Q: The target is a DUF2442 domain-containing protein from the Terrabacteria group: MERHQLFRVTKFKVVDDYTLRIRFDDGSEQTIDFLPVLYGPVFGPLRDKKLFAQVQLIAYAGCLEWPNGADFDPETLRNWPLYKDAIIANRQMFLEPVI

The starting antibody Fv, with heavy (HC) and light (LC) chains each numbered sequentially: VH: EVKLVESGGGLVKLGGSLKLSCAASGFTFSRKVMSWVRQTPEKRLELVAAINSDGSYTYYPDTVKGLFTISRDNAKNTLYLQMSRLKSEDTALYYCTRVEVSLGTLRGFIYWGQGTSVTVSS VL: DIVLTQSTSSLSASLGDRVTITCRASQDINKYLSWYQQRPDGTVKLLIYYASRLESGVPSRFSGSGSGTDYSLTITNLEQEDIATYFCQQLDWNLRATFGGGTKLEIK

A model of the two together, with the target as the first chain:
């Protein structure tokens, strides 16, 4: 487990309905709009703004978690531009949203 | 420490029924996607059922749809698999697994139990 | 349904060797492919996810690569503990998953 987590989230701020500004232990920041990836049986419920806003930093683990247990891999968040298009493409090619 | 302990396997006659259980500890069970994966005598691995954290969504492959039912009791930290109308093809070692559905990676079946053996005899 | 094919069912190699195990998907799976090690005692461990990311606690002599339909697992500097069967697996956002048929690795 420890080797998987190359980056840790150190703080975050909700800056719009589905948008977080996230700081990592290497001093970098990402501002991420999550809405385009909130689909399927685990992440689709986060389209509820009230639920999305309840995100928590799990400080000892260095990750973000929502009340339904959804989480994001810190490396995926840290390197969001590298993964964003693949996540969206998978939605369109392999998965249909669960409504 | 994550621990998954399956039970309820055994010898069952063709057409019979069996209910498997998996006791989970070391994590917040009510927040995790869980599944049953079986390994046949030919050593093939097959997903037989998956269930999301609150039980509102389940998935079954066509081979067991309508025959197997996955369920969970989040108050007891227990996963279940109800199997019905068992066939010889259902003979397998049944694993309880925790599924990591981390956004962007779909990490997969990160924790596996030791398995419980089901043998379907004529 | 997505079919994963591991064309080699059994592989023999010597200690210190480099081996490559392949997995071909019946359609593009956009790197959502994982590799598992099943030891002779039946213990199953996740090694690689998202085609190339190493799971925590897995030795760096394991690596994964590939995209589209063609994926591979490479093991360098083979050790005795690497005697196992290796499975590829795909998973989607609707919790549907399939596994390859497995490749059994033996050390001569």
């Amino acid at each position: 487990m420890e080797r998987h987590q190359l980056f840790r989230v150190t703080k975050f701020k909700v800056v719009d309905d589905y948008t977080l500004r996230i700081r990592f232990d290497d001093g970098s920041e990402q501002t991420i709009d999550f809405l385009p990836v909130l689909y399927g049986p685990v992440f689709g419920p986060l389209r509820d703004k009230k639920l999305f806003a309840q995100v928590q930093l799990i400080a000892y683990a260095g990750c973000l978690e929502w009340p339904n247990g959804a989480d994001f891999d810190p490396e995926t968040l840290r390197n969001w531009p590298l993964y964003k298009d693949a996540i969206i493409a998978n939605r369109q090619m392999f998965l249909e949203p669960v409504i | 420490e994550v621990k998954l302990v399956e039970s309820g396997g055994g010898l069952v006659k063709l057409g019979g029924s069996l209910k498997l259980s998996c006791a989970a500890s070391g994590f917040t069970f009510s927040r995790k996607v869980m599944s049953w994966v079986r390994q046949t005598p030919e050593k093939r691995l097959e997903l037989v059922a998956a269930i999301n954290s609150d039980g509102s969504y389940t998935y079954y492959p066509d081979t067991v749809k309508g025959l197997f039912t996955i369920s969970r009791d989040n108050a007891k930290n227990t996963l279940y698999l109800q199997m019905s109308r068992l066939k010889s093809e259902d003979t397998a070692l049944y694993y309880c697994t925790r599924v990591e559905v981390s956004l962007g990676t779909l990490r997969g079946f990160i924790y596996w139990g030791q398995g419980t053996s089901v043998t379907v005899s004529s | 349904d997505i079919v994963l094919t591991q064309s080699t069912s059994s592989l023999s190699a010597s200690l210190g060797d480099r081996v490559t195990i392949t997995c071909r998907a019946s359609q593009d799976i956009n790197k959502y492919l994982s590799w598992y090690q099943q030891r002779p005692d039946g213990t199953v461990k996740l090694l690689i996810y998202y085609a190339s990311r190493l799971e925590s606690g897995v030795p760096s002599r394991f690596s994964g690569s590939g995209s589209g339909t063609d994926y591979s697992l490479t093991i360098t500097n083979l050790e005795q503990e690497d005697i196992a069967t290796y499975f590829c697996q795909q998973l989607d956002w609707n919790l549907r998953a399939t596994f390859g048929g497995g490749t059994k690795l033996e050390i001569k």

A: Every structure and outcome here is a prediction, with no measured affinity behind it.

Q: The first trial is LC N94Y, in CDR-L3, where the asparagine only grazes target P41, L95 and E96. Is it likely to gain or lose affinity?

A: Likely to gain, so it becomes the reference. The tyrosine lies against target G40, P41, E96 and P97. Its broad ring probably suits the flat proline surfaces.

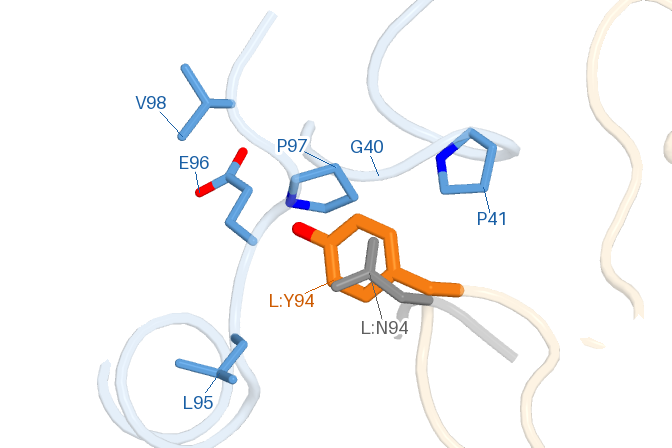
LC N94Y near target G40, P41, E96 and P97, with the old side chain gray, the new one orange and target residues blue. The close-ups each come from a single predicted structure, whose polar contacts are dashed; some don't hold up in repeat predictions, and the text doesn't count them.

Q: LC R96, in the same loop, hydrogen-bonds to the backbone of target L95. Does binding rise after R96P?

A: No, predicted binding falls sharply, and no reliable binding mode emerges. Proline cannot donate that hydrogen bond and may also distort the loop.

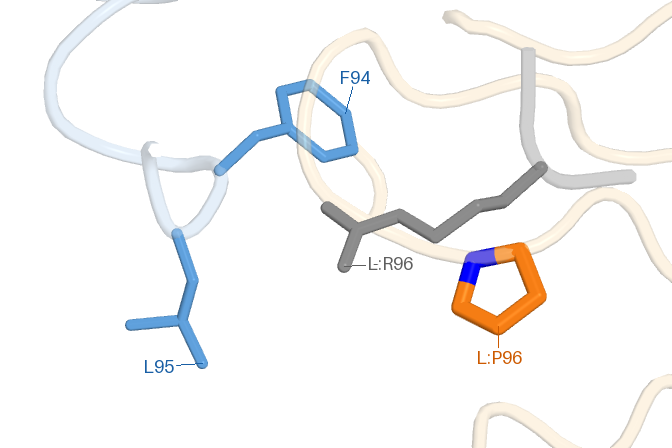
LC R96P laid onto the reference pose, near target F94 and L95.

Q: HC S53, in CDR-H2, hydrogen-bonds to the backbone of target N68. Does S53L bind more tightly or more loosely?

A: More loosely, the prediction says. Leucine rests against target N68 and G69, but the hydrogen bond goes, as does the salt bridge from HC K32 to target E65. The new contacts, including an LC R96 salt bridge to target E96, apparently do not compensate.

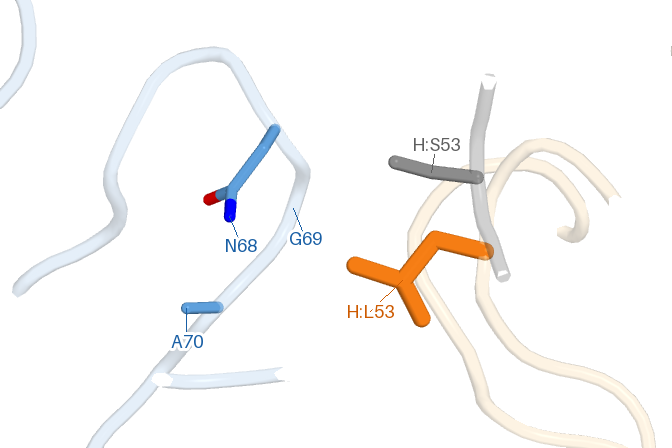
HC S53L beside target N68, G69 and A70.

Q: LC Y94 covers target G40, P41, E96 and P97. Classify the effect of Y94R on binding.

A: Greatly decreased in the prediction, with no dependable placement of the antibody. Arginine could in principle pair with target E96, but a flexible, charged chain seems a poor substitute for the ring.

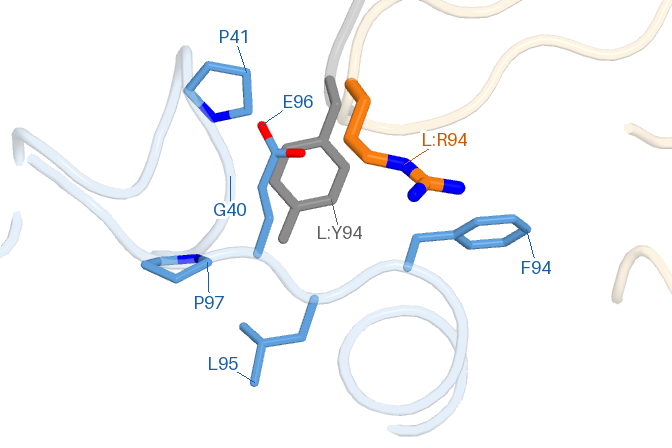
LC Y94R near target G40, P41, E96 and P97.

Q: Next come HC N52Y, LC Y32R and LC L54I together. N52 hydrogen-bonds to the backbone of target P41, Y32 rests on target N90, and L54 has no lasting contact. Briefly, their effect on binding?

A: They severely impair predicted binding, leaving the complex uncertain. Crowding at HC 52 or losing the ring at LC 32 could be responsible, but the trial cannot separate them.

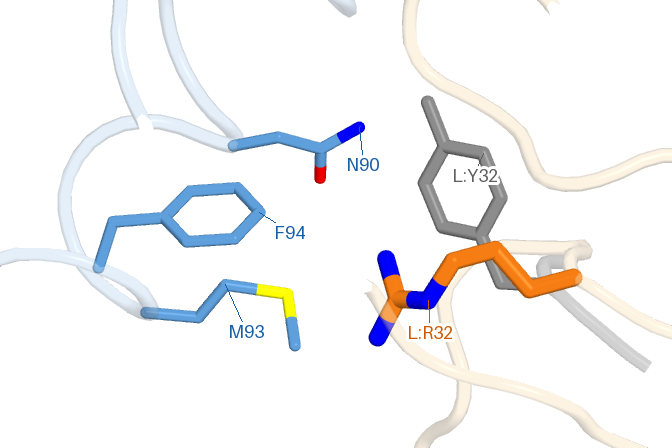
LC Y32R near target N90, M93 and F94.

Q: HC R31 forms a salt bridge with target E65 and touches P67, HC S102 hydrogen-bonds to target D71, and LC Y94 covers the two prolines. Keep or cut the combination of HC R31Y, HC S102G and LC Y94F?

A: Cut; predicted binding is far worse, with no credible pose. The set removes a positive charge and two hydroxyls from interface residues, so no single mutation can be blamed.

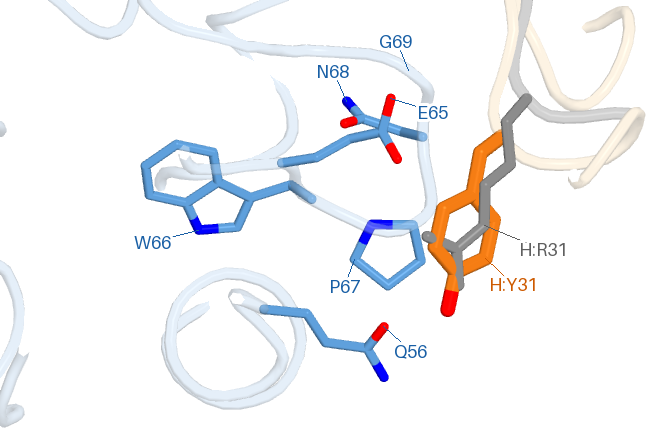
HC R31Y near target E65, W66, P67 and N68.

Q: Is LC Y94K, replacing the ring on target G40, P41, E96 and P97, likely to gain or lose affinity?

A: Likely to lose a great deal. Lysine only brushes target E96, and new hydrogen bonds elsewhere, to target N90 and D73, do not rescue it. As with arginine, charge seems unable to replace broad packing.

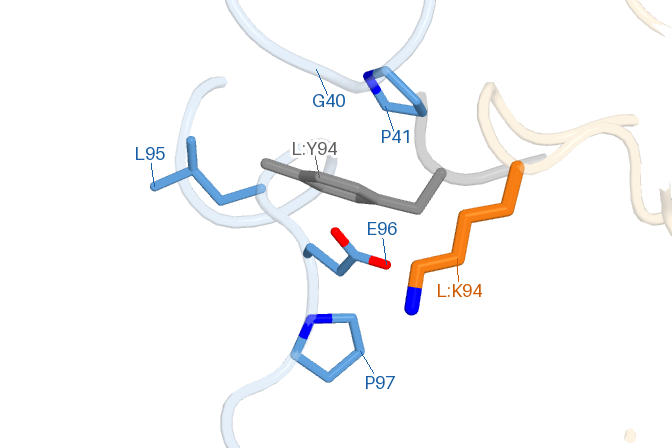
LC Y94K near target G40, P41, E96 and P97.

Q: HC K32 forms a salt bridge with target E65. HC L103, in CDR-H3, nestles among target V37, F43, F72 and I87 and bonds backbone to backbone with D71. LC L54 has no stable contact. Does binding rise with HC K32R, HC L103R and LC L54G?

A: Yes, predicted binding rises, and all three enter the reference. R32 keeps the salt bridge. R103 lies along target D71, F72 and D73, adding a salt bridge to D71 and a backbone hydrogen bond to D73. G54 grazes target R3 and H4, while LC R53 gains contact with H4. A positive charge plausibly suits the acidic stretch, though no mutation is isolated.

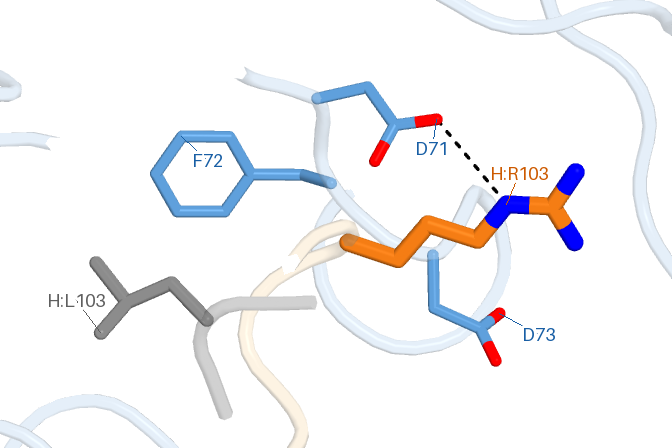
HC L103R with the old binder laid onto the new pose, near target D71, F72 and D73.

Q: HC R32 pairs with target E65, HC T105 skims target D73 and T76, and LC D28 rests on target M93. With HC R32G, HC T105S and LC D28N, is binding tighter or looser?

A: Much looser, by prediction. G32 loses the salt bridge, S105 skims the same residues, and both LC N28 and LC N30 lose their packing on target M93. Either loss could matter.

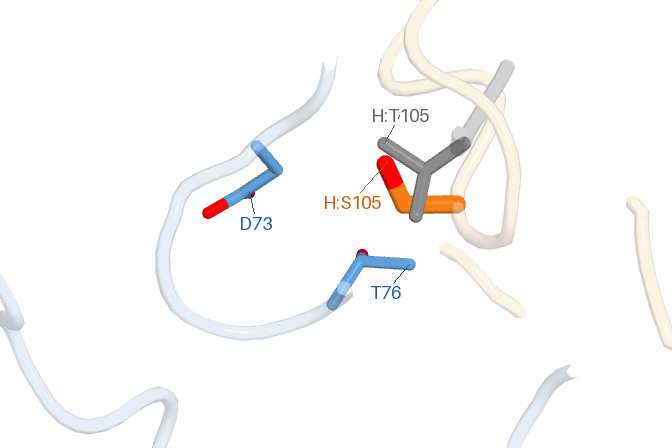
HC T105S near target D73 and T76.

Q: HC V33, in CDR-H1, makes only slight contact with target V42. Classify the effect of V33Y.

A: Predicted binding is greatly decreased, and the antibody finds no convincing position. There may be no room for a ring here.

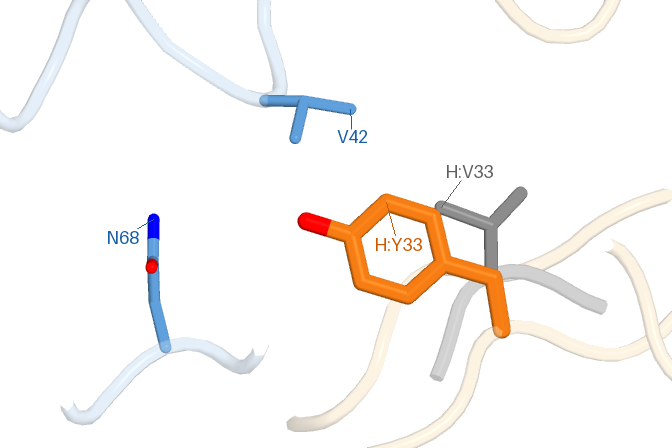
HC V33Y near target V42 and N68.

Q: HC N52 hydrogen-bonds to the backbone of target P41. Briefly, N52I and binding?

A: It improves predicted binding and joins the reference. Isoleucine packs against target P41, while contact with target F94 passes from LC I2 to LC Y32. A compact nonpolar side chain seems to suit the proline better than the hydrogen bond does. The earlier tyrosine may be too large, though it comes with other mutations.

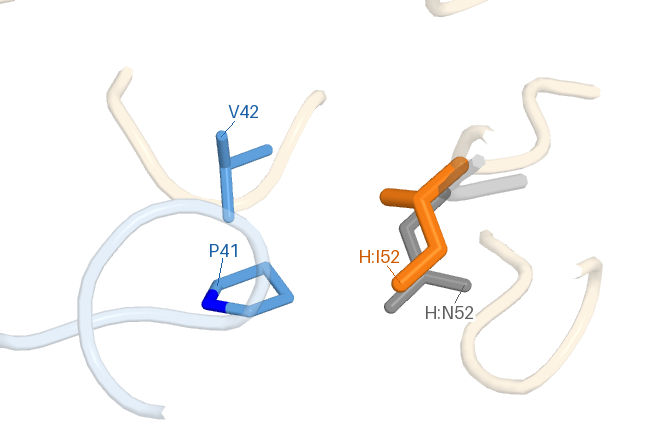
HC N52I beside target P41 and V42.

Q: HC L106, in CDR-H3, has no persistent target contact. What is the call on L106R?

A: Indifferent; predicted binding is about flat, so the reference stays. Arginine makes no lasting contact either, which probably explains it. Hydrogen bonds from LC N30 and Y32 to target N90 disappear at no evident net cost.

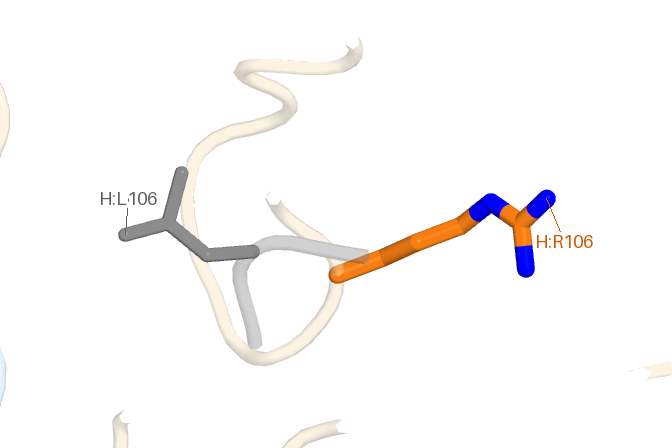
HC L106R, with no target residue close enough to draw.

Q: HC E100 sits near the like-charged target D71, and LC W93 leans on target Y39. Are HC E100D and LC W93Y together likely to gain or lose affinity?

A: Likely to gain, and both are carried forward. D100 is still near target D71, while Y93 packs against target F43 instead. The smaller ring may fit better, or the shorter acid may ease repulsion; the trial cannot say which.

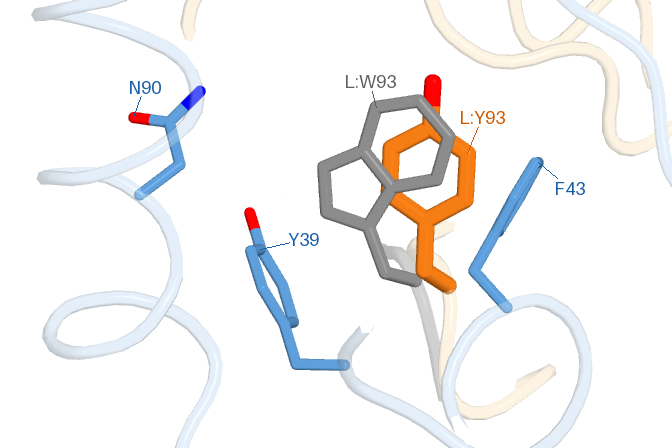
LC W93Y near target Y39, F43 and N90.

Q: LC Y94 now touches target G40, P41 and F94 through P97, and hydrogen-bonds to E96. Does binding rise on reverting it with Y94N?

A: No, predicted binding falls steeply. Asparagine offers only a hydrogen bond to the backbone of target F94, and LC Y93 loses target F43. The tyrosine probably both covers this patch and steadies its neighbor.

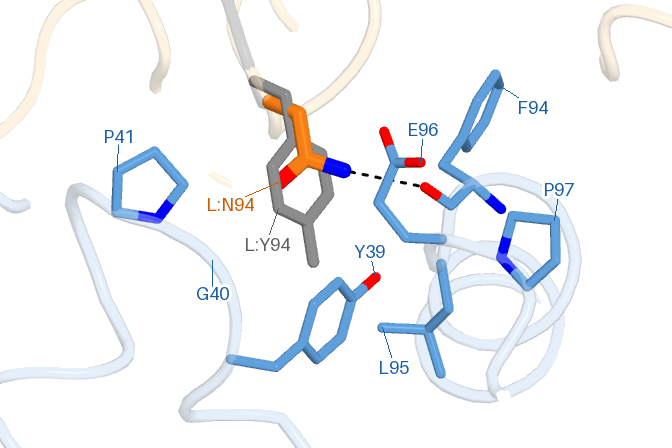
LC Y94N near target G40, P41, F94 and E96.

Q: LC D92, in CDR-L3, lies against target F94. Does D92E bind more tightly or more loosely?

A: More loosely in the model, so the reference stands. Glutamate still touches target F94, and packing appears at target N90 and Y83, but HC R103 loses its backbone bond to target D73. The local contacts do not explain the drop.

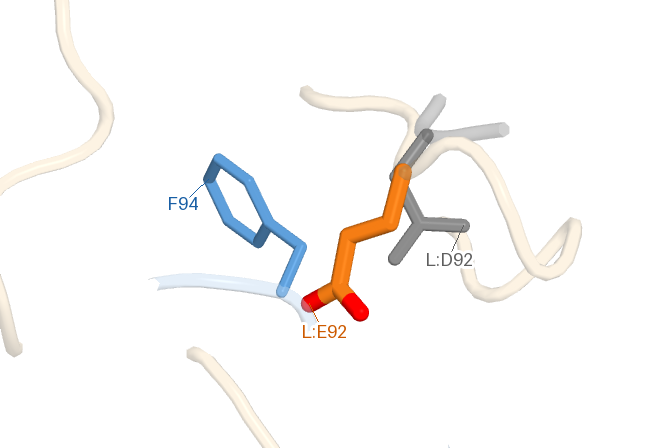
LC D92E beside target F94.

Q: Which design is best overall?

A: The one carrying HC K32R, N52I, E100D and L103R with LC L54G, W93Y and N94Y. It is predicted to bind far better than the start, with a confidently modelled interface.

Its sequence: VH: EVKLVESGGGLVKLGGSLKLSCAASGFTFSRRVMSWVRQTPEKRLELVAAIISDGSYTYYPDTVKGLFTISRDNAKNTLYLQMSRLKSEDTALYYCTRVDVSRGTLRGFIYWGQGTSVTVSS VL: DIVLTQSTSSLSASLGDRVTITCRASQDINKYLSWYQQRPDGTVKLLIYYASRGESGVPSRFSGSGSGTDYSLTITNLEQEDIATYFCQQLDYYLRATFGGGTKLEIK

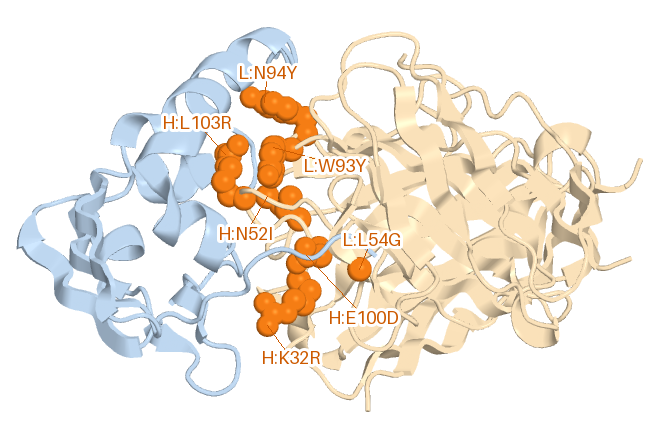
The final complex, with the target pale blue, the binder pale orange and side chains that differ from the start as orange spheres.

Q: What does this target want from a binder?

A: The predictions most clearly favor tyrosine at LC 94, spanning target G40, P41 and F94 through P97, and a compact hydrophobe at HC 52 against P41. They also favor keeping hydrogen-bond donors at HC S53 and LC R96, for the target backbone at N68 and L95.

Other preferences rest on grouped mutations: positive side chains at HC 31 and 32 for target E65, serine at HC 102 for target D71, tyrosine at LC 93 on target F43, and arginine at HC 103. In the final model that arginine no longer forms a salt bridge with target D71. It packs among target Y39, F43, F72 and I87, hydrogen-bonds to V37 and Y39, and pairs its backbone with D71 and D73.

The predictions argue against arginine, lysine or asparagine at LC 94, proline at LC 96, tyrosine at HC 33, leucine at HC 53 and glutamate at LC 92.